Q: What surface of the target does this nanobody cover?

A: It covers a mostly helical face of the BTB/POZ domain-containing protein KCTD21-like from Ptychodera flava, where lysines lie among leucines and isoleucines, along with a neighbouring loop. All structures and binding outcomes here are computed predictions, not measurements.

Q: Here are the sequences, each numbered sequentially, without an antibody scheme.

Target: MEQKMKTTVGDMVRLDVGGKMYTTSLTTLTRYPDSMLGAMFSGRVPVLTDNNGTYLIDRDGELFRYVLNFLRTSQLCLPEEFIDYGLLICGADFYQLDALKEDVIQTLKYVKAEHKRQLLETTLTK

Starting binder: QVQLVESGGGLVQAGGSLRLSCAASRSIFGFLFIGWYRQAPGKQRELVADIFYDGSAEYADSVKGRFTIARDNAKNTAYLQMNSLKPEDTAVYYCNADGFRGVRDDLWGQGTQVTVSS

In silico complex, binder last:
Amino acid sequence: MEQKMKTTVGDMVRLDVGGKMYTTSLTTLTRYPDSMLGAMFSGRVPVLTDNNGTYLIDRDGELFRYVLNFLRTSQLCLPEEFIDYGLLICGADFYQLDALKEDVIQTLKYVKAEHKRQLLETTLTK
Amino acid sequence: QVQLVESGGGLVQAGGSLRLSCAASRSIFGFLFIGWYRQAPGKQRELVADIFYDGSAEYADSVKGRFTIARDNAKNTAYLQMNSLKPEDTAVYYCNADGFRGVRDDLWGQGTQVTVSS
Repeated sequence: MEQKMKTTVGDMVRLDVGGKMYTTSLTTLTRYPDSMLGAMFSGRVPVLTDNNGTYLIDRDGELFRYVLNFLRTSQLCLPEEFIDYGLLICGADFYQLDALKEDVIQTLKYVKAEHKRQLLETTLTK
Repeated sequence: QVQLVESGGGLVQAGGSLRLSCAASRSIFGFLFIGWYRQAPGKQRELVADIFYDGSAEYADSVKGRFTIARDNAKNTAYLQMNSLKPEDTAVYYCNADGFRGVRDDLWGQGTQVTVSS
């Protein structure tokens, strides 16, 4: 009897987050079991789906890309001109991703300190 | 448009106390950081104290243990309690707030004078 390694589309999950479509793995979504997504995809909380089995999340879809990438890599990677720190902190709270929230806050504090240093140097030289 | 108004400055003897207030015209839920900077004549403006929306605070080393920053989101106000004042604390104190989107909405008050006599 031939035993194939299962390469399965069945581990892939389709999400509709505020109208933006995402496809990822169940493993990615449950990497943080105490998160809201970990609870949703382990069956501990009810979930909303459409007729095609797409999971519906009524949240900011554009910012979800950063949440999902954090789940994939356990690292926060933001574009250089990122500005929506408050919105992303609110998103991390909603998904109960404390590690993401802390990383966003640490990044924001660094950017703020650098911005303030530059601003105060300019004001003094005038 | 958000406005920041400082109050509570004045003249005080060394060892005394003052409480600065910074009132914002909108809810401070729109501010991730609100804080106090000071500038003595001919010196660079420096951070005194800063408070994050979750209540965690940062202080300059020169004021730790003497100054306490707090925020009251219901009143749209932040406070700086200044105890054990020294002549070195003499400066114009500026309220600063950073908007909900981070540092790009940076706002400053007009400043309030604090003078500590020996």

How do they meet?

A: The binder's CDR1 and CDR2 loops reach target Ile105, Leu108, Lys109 and Lys112. CDR3 stretches from target Ile83 to Lys116, and the framework covers target Leu119, Leu120 and Leu124. Every change is in the binder, and each mutant is compared with the parent sequence, the best design so far.

Q: What does Arg104Pro do in CDR3?

A: It gives a better predicted binder, which becomes the parent sequence. Arginine lies against target Ile83, whereas proline meets target His115. The binder shifts, bringing its Leu32 onto target Leu108 and its Phe100 onto target Ile89, while its Asp50 loses a salt bridge to target Lys112. Proline may help by restricting the loop's shape.

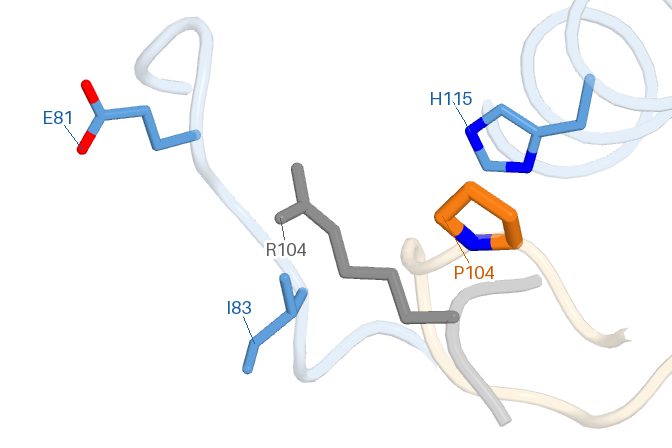
Arg104Pro is shown with the old side chain gray, the new one orange, and target Glu81, Ile83 and His115 blue. Here and below, any dashes link polar atoms that lie close in one sampled model; the text follows the consensus of the predictions, so the two can differ.

Q: And Ser56Arg, in CDR2?

A: Predicted binding is much weaker. Serine has no consistent partner, and the mutant cannot be placed reliably. A bulky positive group may suit this lysine-rich face badly.

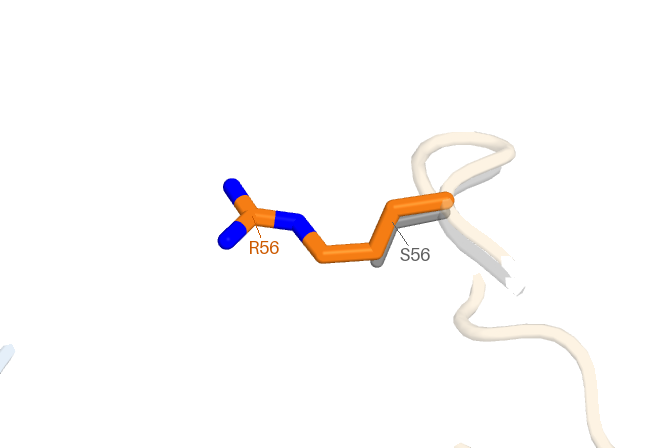
Ser56Arg is laid onto the parent's pose, with no target residue near enough to draw.

Q: What about Leu32Phe in CDR1 with Phe52Ile in CDR2?

A: The modelled interaction gets weaker. Phe32 keeps leucine's contact with target Leu108 and adds Ile89, while position 52 moves from target Lys109 to Ile105. The binder shifts, salt bridges rearrange, and framework contacts with target Leu120 and Leu124 are lost. The pair doesn't show which change is responsible.

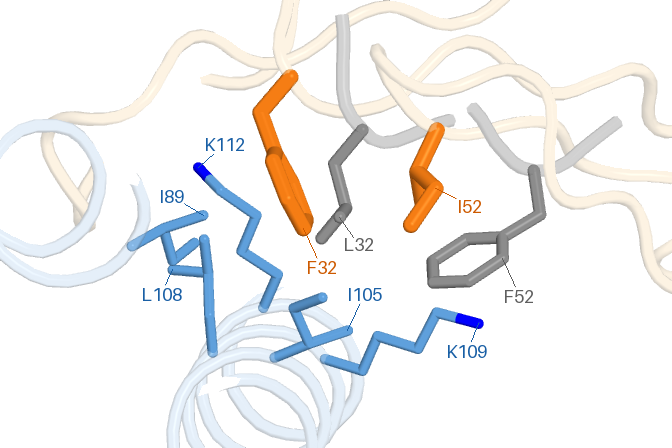
Leu32Phe and Phe52Ile appear with target Ile89, Ile105, Leu108, Lys109 and Lys112.

Q: How does Leu32Ile fare with the CDR2 change Tyr53Pro?

A: This mutant is far inferior by the score. In the parent, Leu32 rests on target Leu108 and Tyr53 on target Ile105. Both hydrophobic contacts may be disturbed, but no dependable arrangement emerges to confirm it.

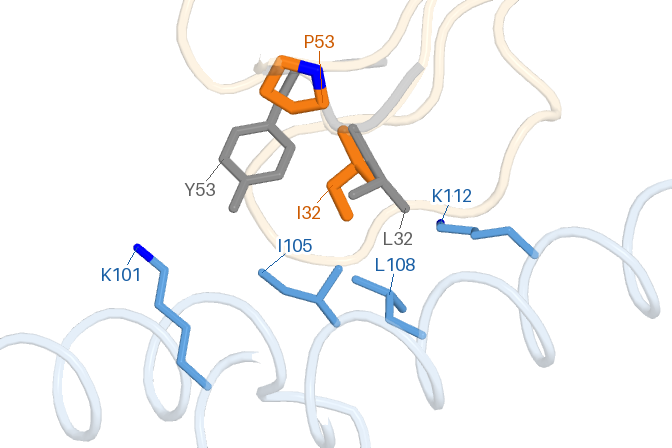
Leu32Ile and Tyr53Pro are overlaid on the parent's pose beside target Lys101, Ile105, Leu108 and Lys112.

Q: And Leu32Phe alone?

A: It is a much poorer predicted binder. Leucine touches target Leu108, but with the larger ring the binder's position is uncertain, so contacts don't explain the loss.

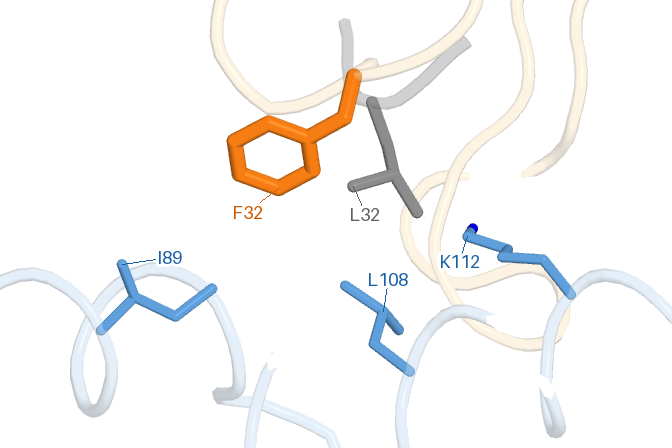
Leu32Phe is superimposed on the parent's pose near target Ile89, Leu108 and Lys112.

Q: What happens with Val103Ala in CDR3?

A: The modelled interaction gets far weaker. Valine sits against target Ile83 and makes a backbone hydrogen bond with target Lys112. The mutant has no settled placement; alanine may be too small to support the loop.

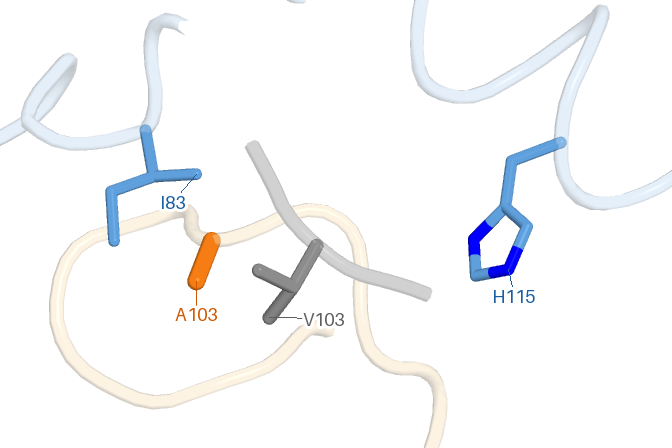
Val103Ala is drawn with target Ile83 and His115.

Q: What about Val103Pro?

A: Predicted binding is weaker. Proline holds neither of valine's contacts, and binder Trp108 leaves target Leu119. With the alanine result, this suggests that valine's branched shape matters here.

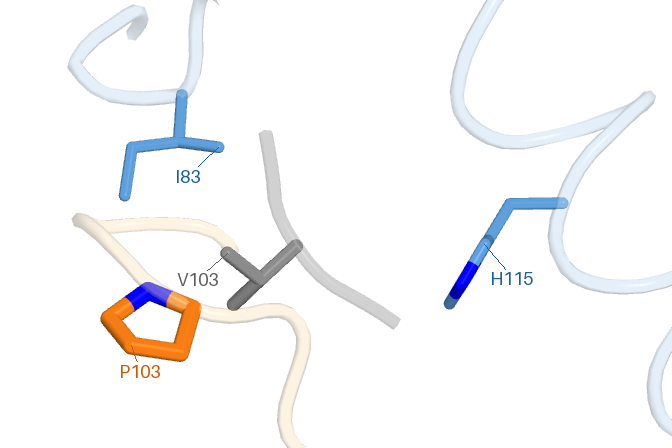
Val103Pro appears beside target Ile83 and His115.

Q: What does Gly99Thr do in the same loop?

A: It makes a far poorer predicted binder. Glycine's backbone hydrogen-bonds to target Lys112, and the mutant yields no trustworthy complex. Threonine might crowd that approach or resist a bend that glycine allows.

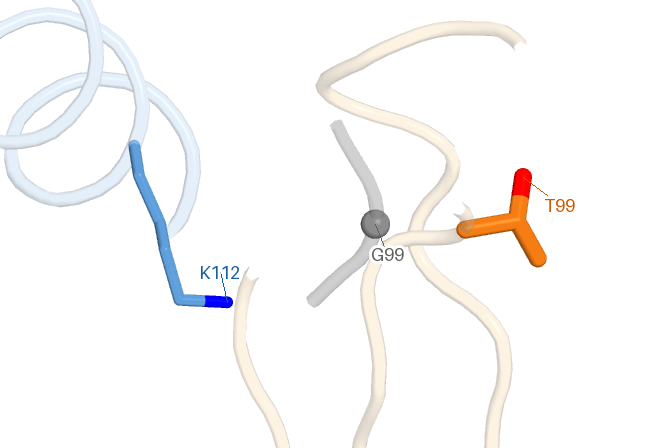
Gly99Thr is shown with target Lys112.

Q: And Arg101Ser, also in CDR3?

A: By the score, it is greatly inferior. Arginine bonds to target Lys112 through its backbone, which serine could also do. Yet the mutant cannot be positioned with confidence, and the contacts offer no reason.

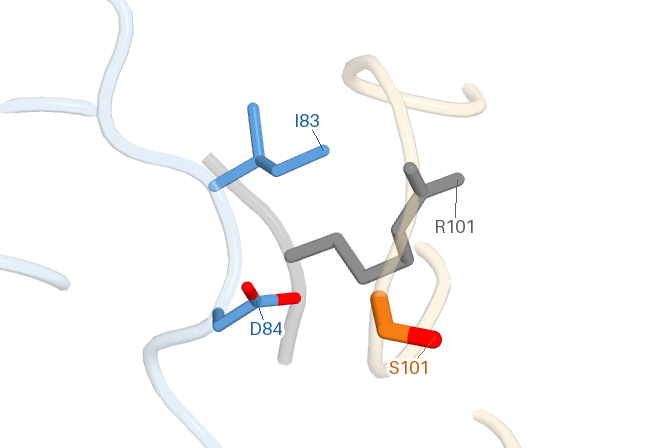
Arg101Ser is drawn near target Ile83 and Asp84.

Q: How about its neighbour, Gly102Asn?

A: Predicted binding is far weaker. Glycine shares a backbone-to-backbone hydrogen bond with target Ile83, which asparagine only grazes. The binder shifts, and its Phe100 loses a hydrogen bond to target Gly86 and contact with target Ile89. A side chain here probably disrupts the close backbone fit.

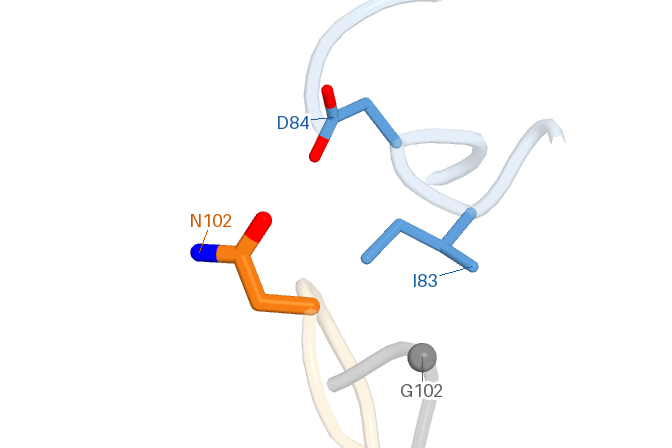
Gly102Asn appears with target Ile83 and Asp84, the old binder laid onto the new pose.

Q: What comes of Gly102Val with Pro104Ser?

A: The modelled interaction weakens sharply. The parent's Gly102 bonds to target Ile83 and its Pro104 leans on target His115, while the mutant finds no clear placement. Either change could alter the loop's shape.

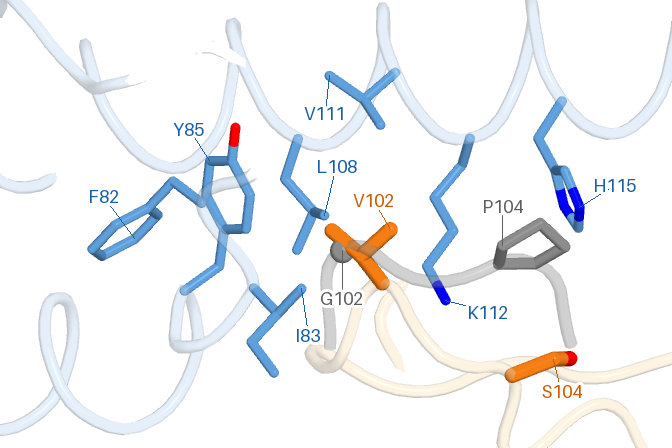
Gly102Val and Pro104Ser are shown among target residues including Ile83, Lys112 and His115.

Q: And Phe52Tyr with Gly102Asp?

A: This is a much poorer predicted binder. Tyrosine keeps phenylalanine's contact with target Lys109. Aspartate touches target Ile83 but trades glycine's backbone bond there for one to target His115, and binder Val103 comes off Ile83. That fits a need for glycine, though the two changes aren't separated.

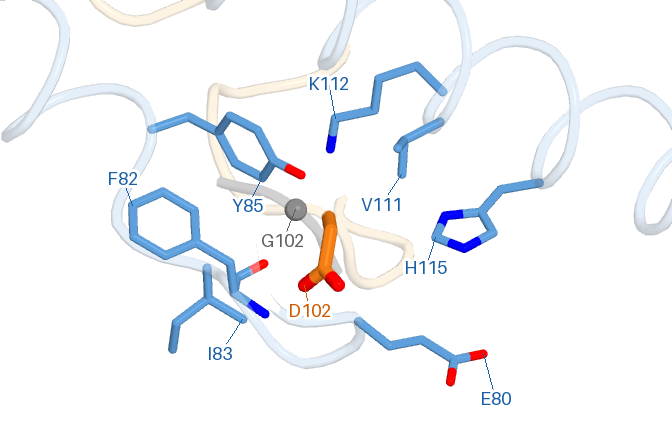
Gly102Asp is drawn with target residues including Ile83, Lys112 and His115.

Q: What does Tyr53Pro do by itself?

A: It is inferior by the score. Tyrosine covers target Ile105, whereas proline meets target Ile89 in a different binding arrangement. Losing the broad ring or constraining the CDR2 backbone could be the cause.

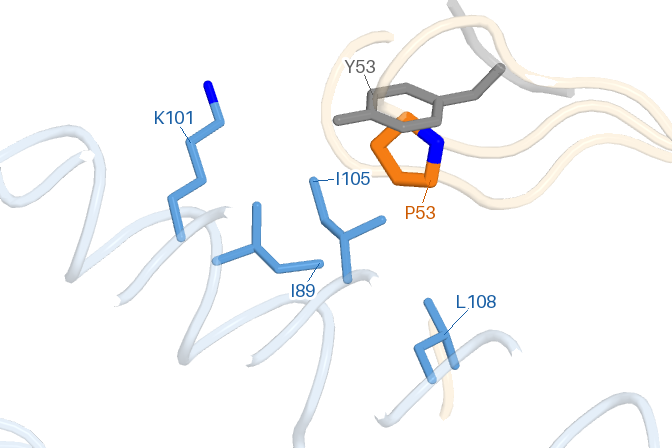
Tyr53Pro appears with target Ile89, Lys101, Ile105 and Leu108.

Q: How does Arg101Gln fare?

A: Predicted binding is weaker. The backbone bond to target Lys112 survives, and that lysine even gains contact with binder Phe33 and a salt bridge with binder Asp98. The contacts don't account for the decline.

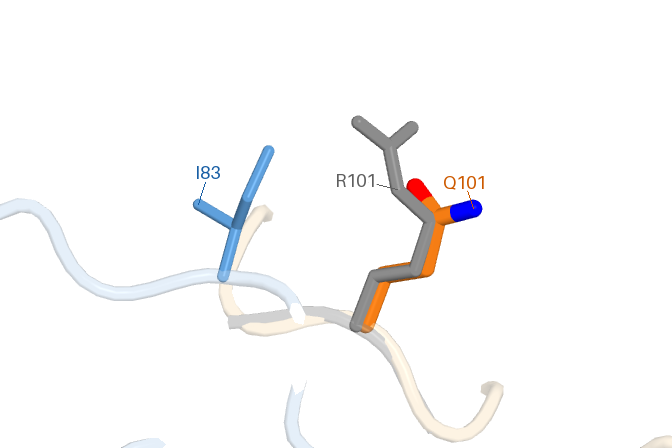
Arg101Gln is shown beside target Ile83.

Q: What about Leu32Val with Phe33Glu, both in CDR1?

A: The modelled interaction gets much weaker. Leu32 and Phe33 lie against target Leu108 and Lys109 respectively, and the mutant's placement is unreliable. Lost hydrophobic surface may outweigh any attraction between glutamate and the target's lysines.

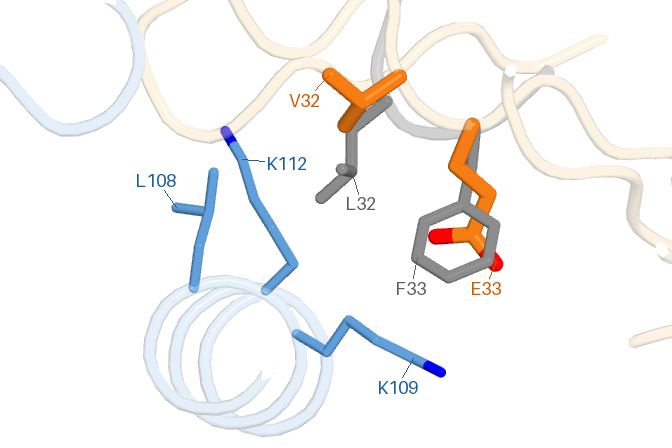
Leu32Val and Phe33Glu are laid onto the parent's pose by target Leu108, Lys109 and Lys112.

Q: And Leu32Phe together with Arg101Ser?

A: Predicted binding is far stronger, and both changes join Arg104Pro in the parent sequence. Where leucine reaches only target Leu108, Phe32 nestles among target Ile105, Leu108, Lys109 and Lys112, plausibly using the lysines' hydrocarbon stems as greasy walls. Ser101 retains the backbone bond to target Lys112. Each change alone is far inferior by the score, so the gain belongs to the pair, though the contacts don't reveal why they need each other.

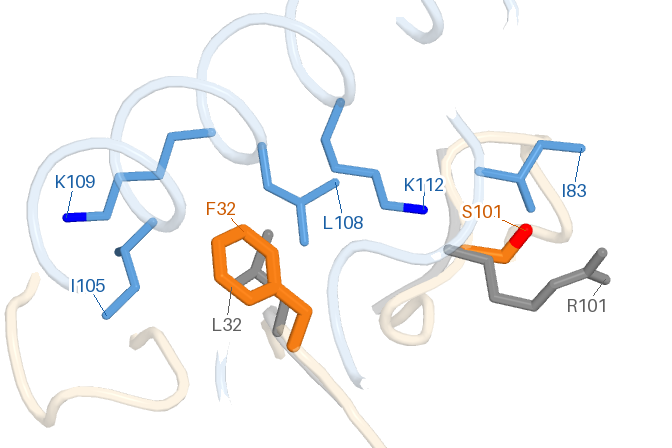
Leu32Phe and Arg101Ser appear with target Ile83, Ile105, Leu108, Lys109 and Lys112.

Q: What does Phe52Ile do to this parent?

A: It gives a poorer predicted binder. Phenylalanine rests on target Lys109, while isoleucine merely brushes target Ile105 and Lys109. New salt bridges, from binder Glu58 to target Lys109 and binder Asp106 to target Lys116, apparently don't make up for the ring.

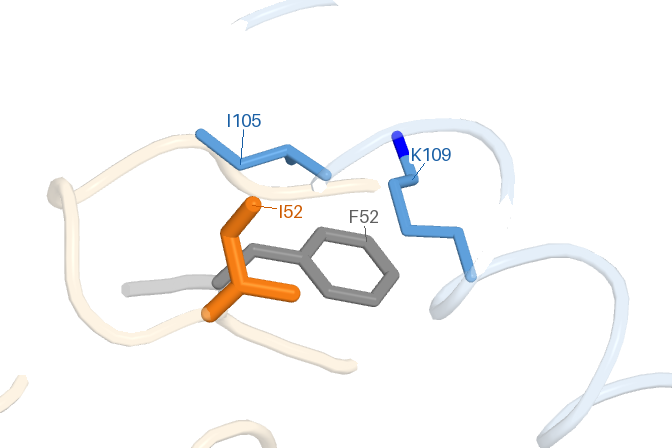
Phe52Ile is drawn with target Ile105 and Lys109.

Q: Which design is best overall?

A: The one carrying Leu32Phe, Arg101Ser and Arg104Pro. It is a far better predicted binder than the start, with a confidently modelled interface.

Final binder: QVQLVESGGGLVQAGGSLRLSCAASRSIFGFFFIGWYRQAPGKQRELVADIFYDGSAEYADSVKGRFTIARDNAKNTAYLQMNSLKPEDTAVYYCNADGFSGVPDDLWGQGTQVTVSS

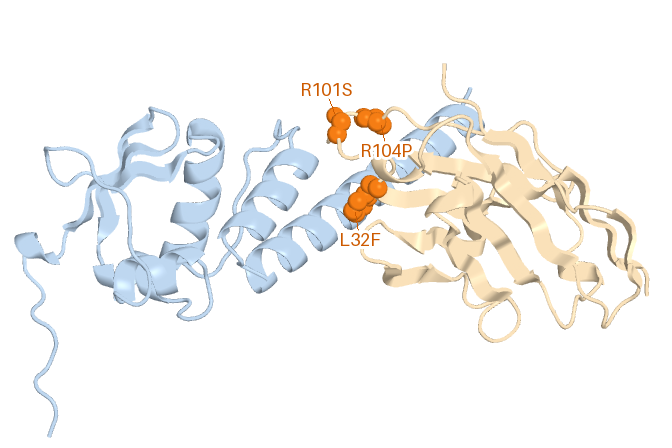
The whole final complex shows the target pale blue, the binder pale orange, and side chains that differ from the start as orange spheres.

Q: So what does this target want from a binder?

A: The predictions favor aromatic rings at binder positions 32, 33, 52 and 53, against the target helix from Ile105 to Lys116, with Phe32 paying off only alongside Ser101. In CDR3 they favor glycines at 99 and 102 for backbone bonds to target Lys112 and Ile83, valine at 103 against Ile83, and proline at 104 against target His115. Binder Asp50, Asp54 and Asp98 pair with target Lys116, Lys109 and Lys112 respectively, although no mutant tests them.

The predictions argue against replacing those glycines or Val103, trading away the rings, or putting arginine at binder position 56. Extra salt bridges don't guarantee stronger predicted binding, and changes that lose separately can still be favored together.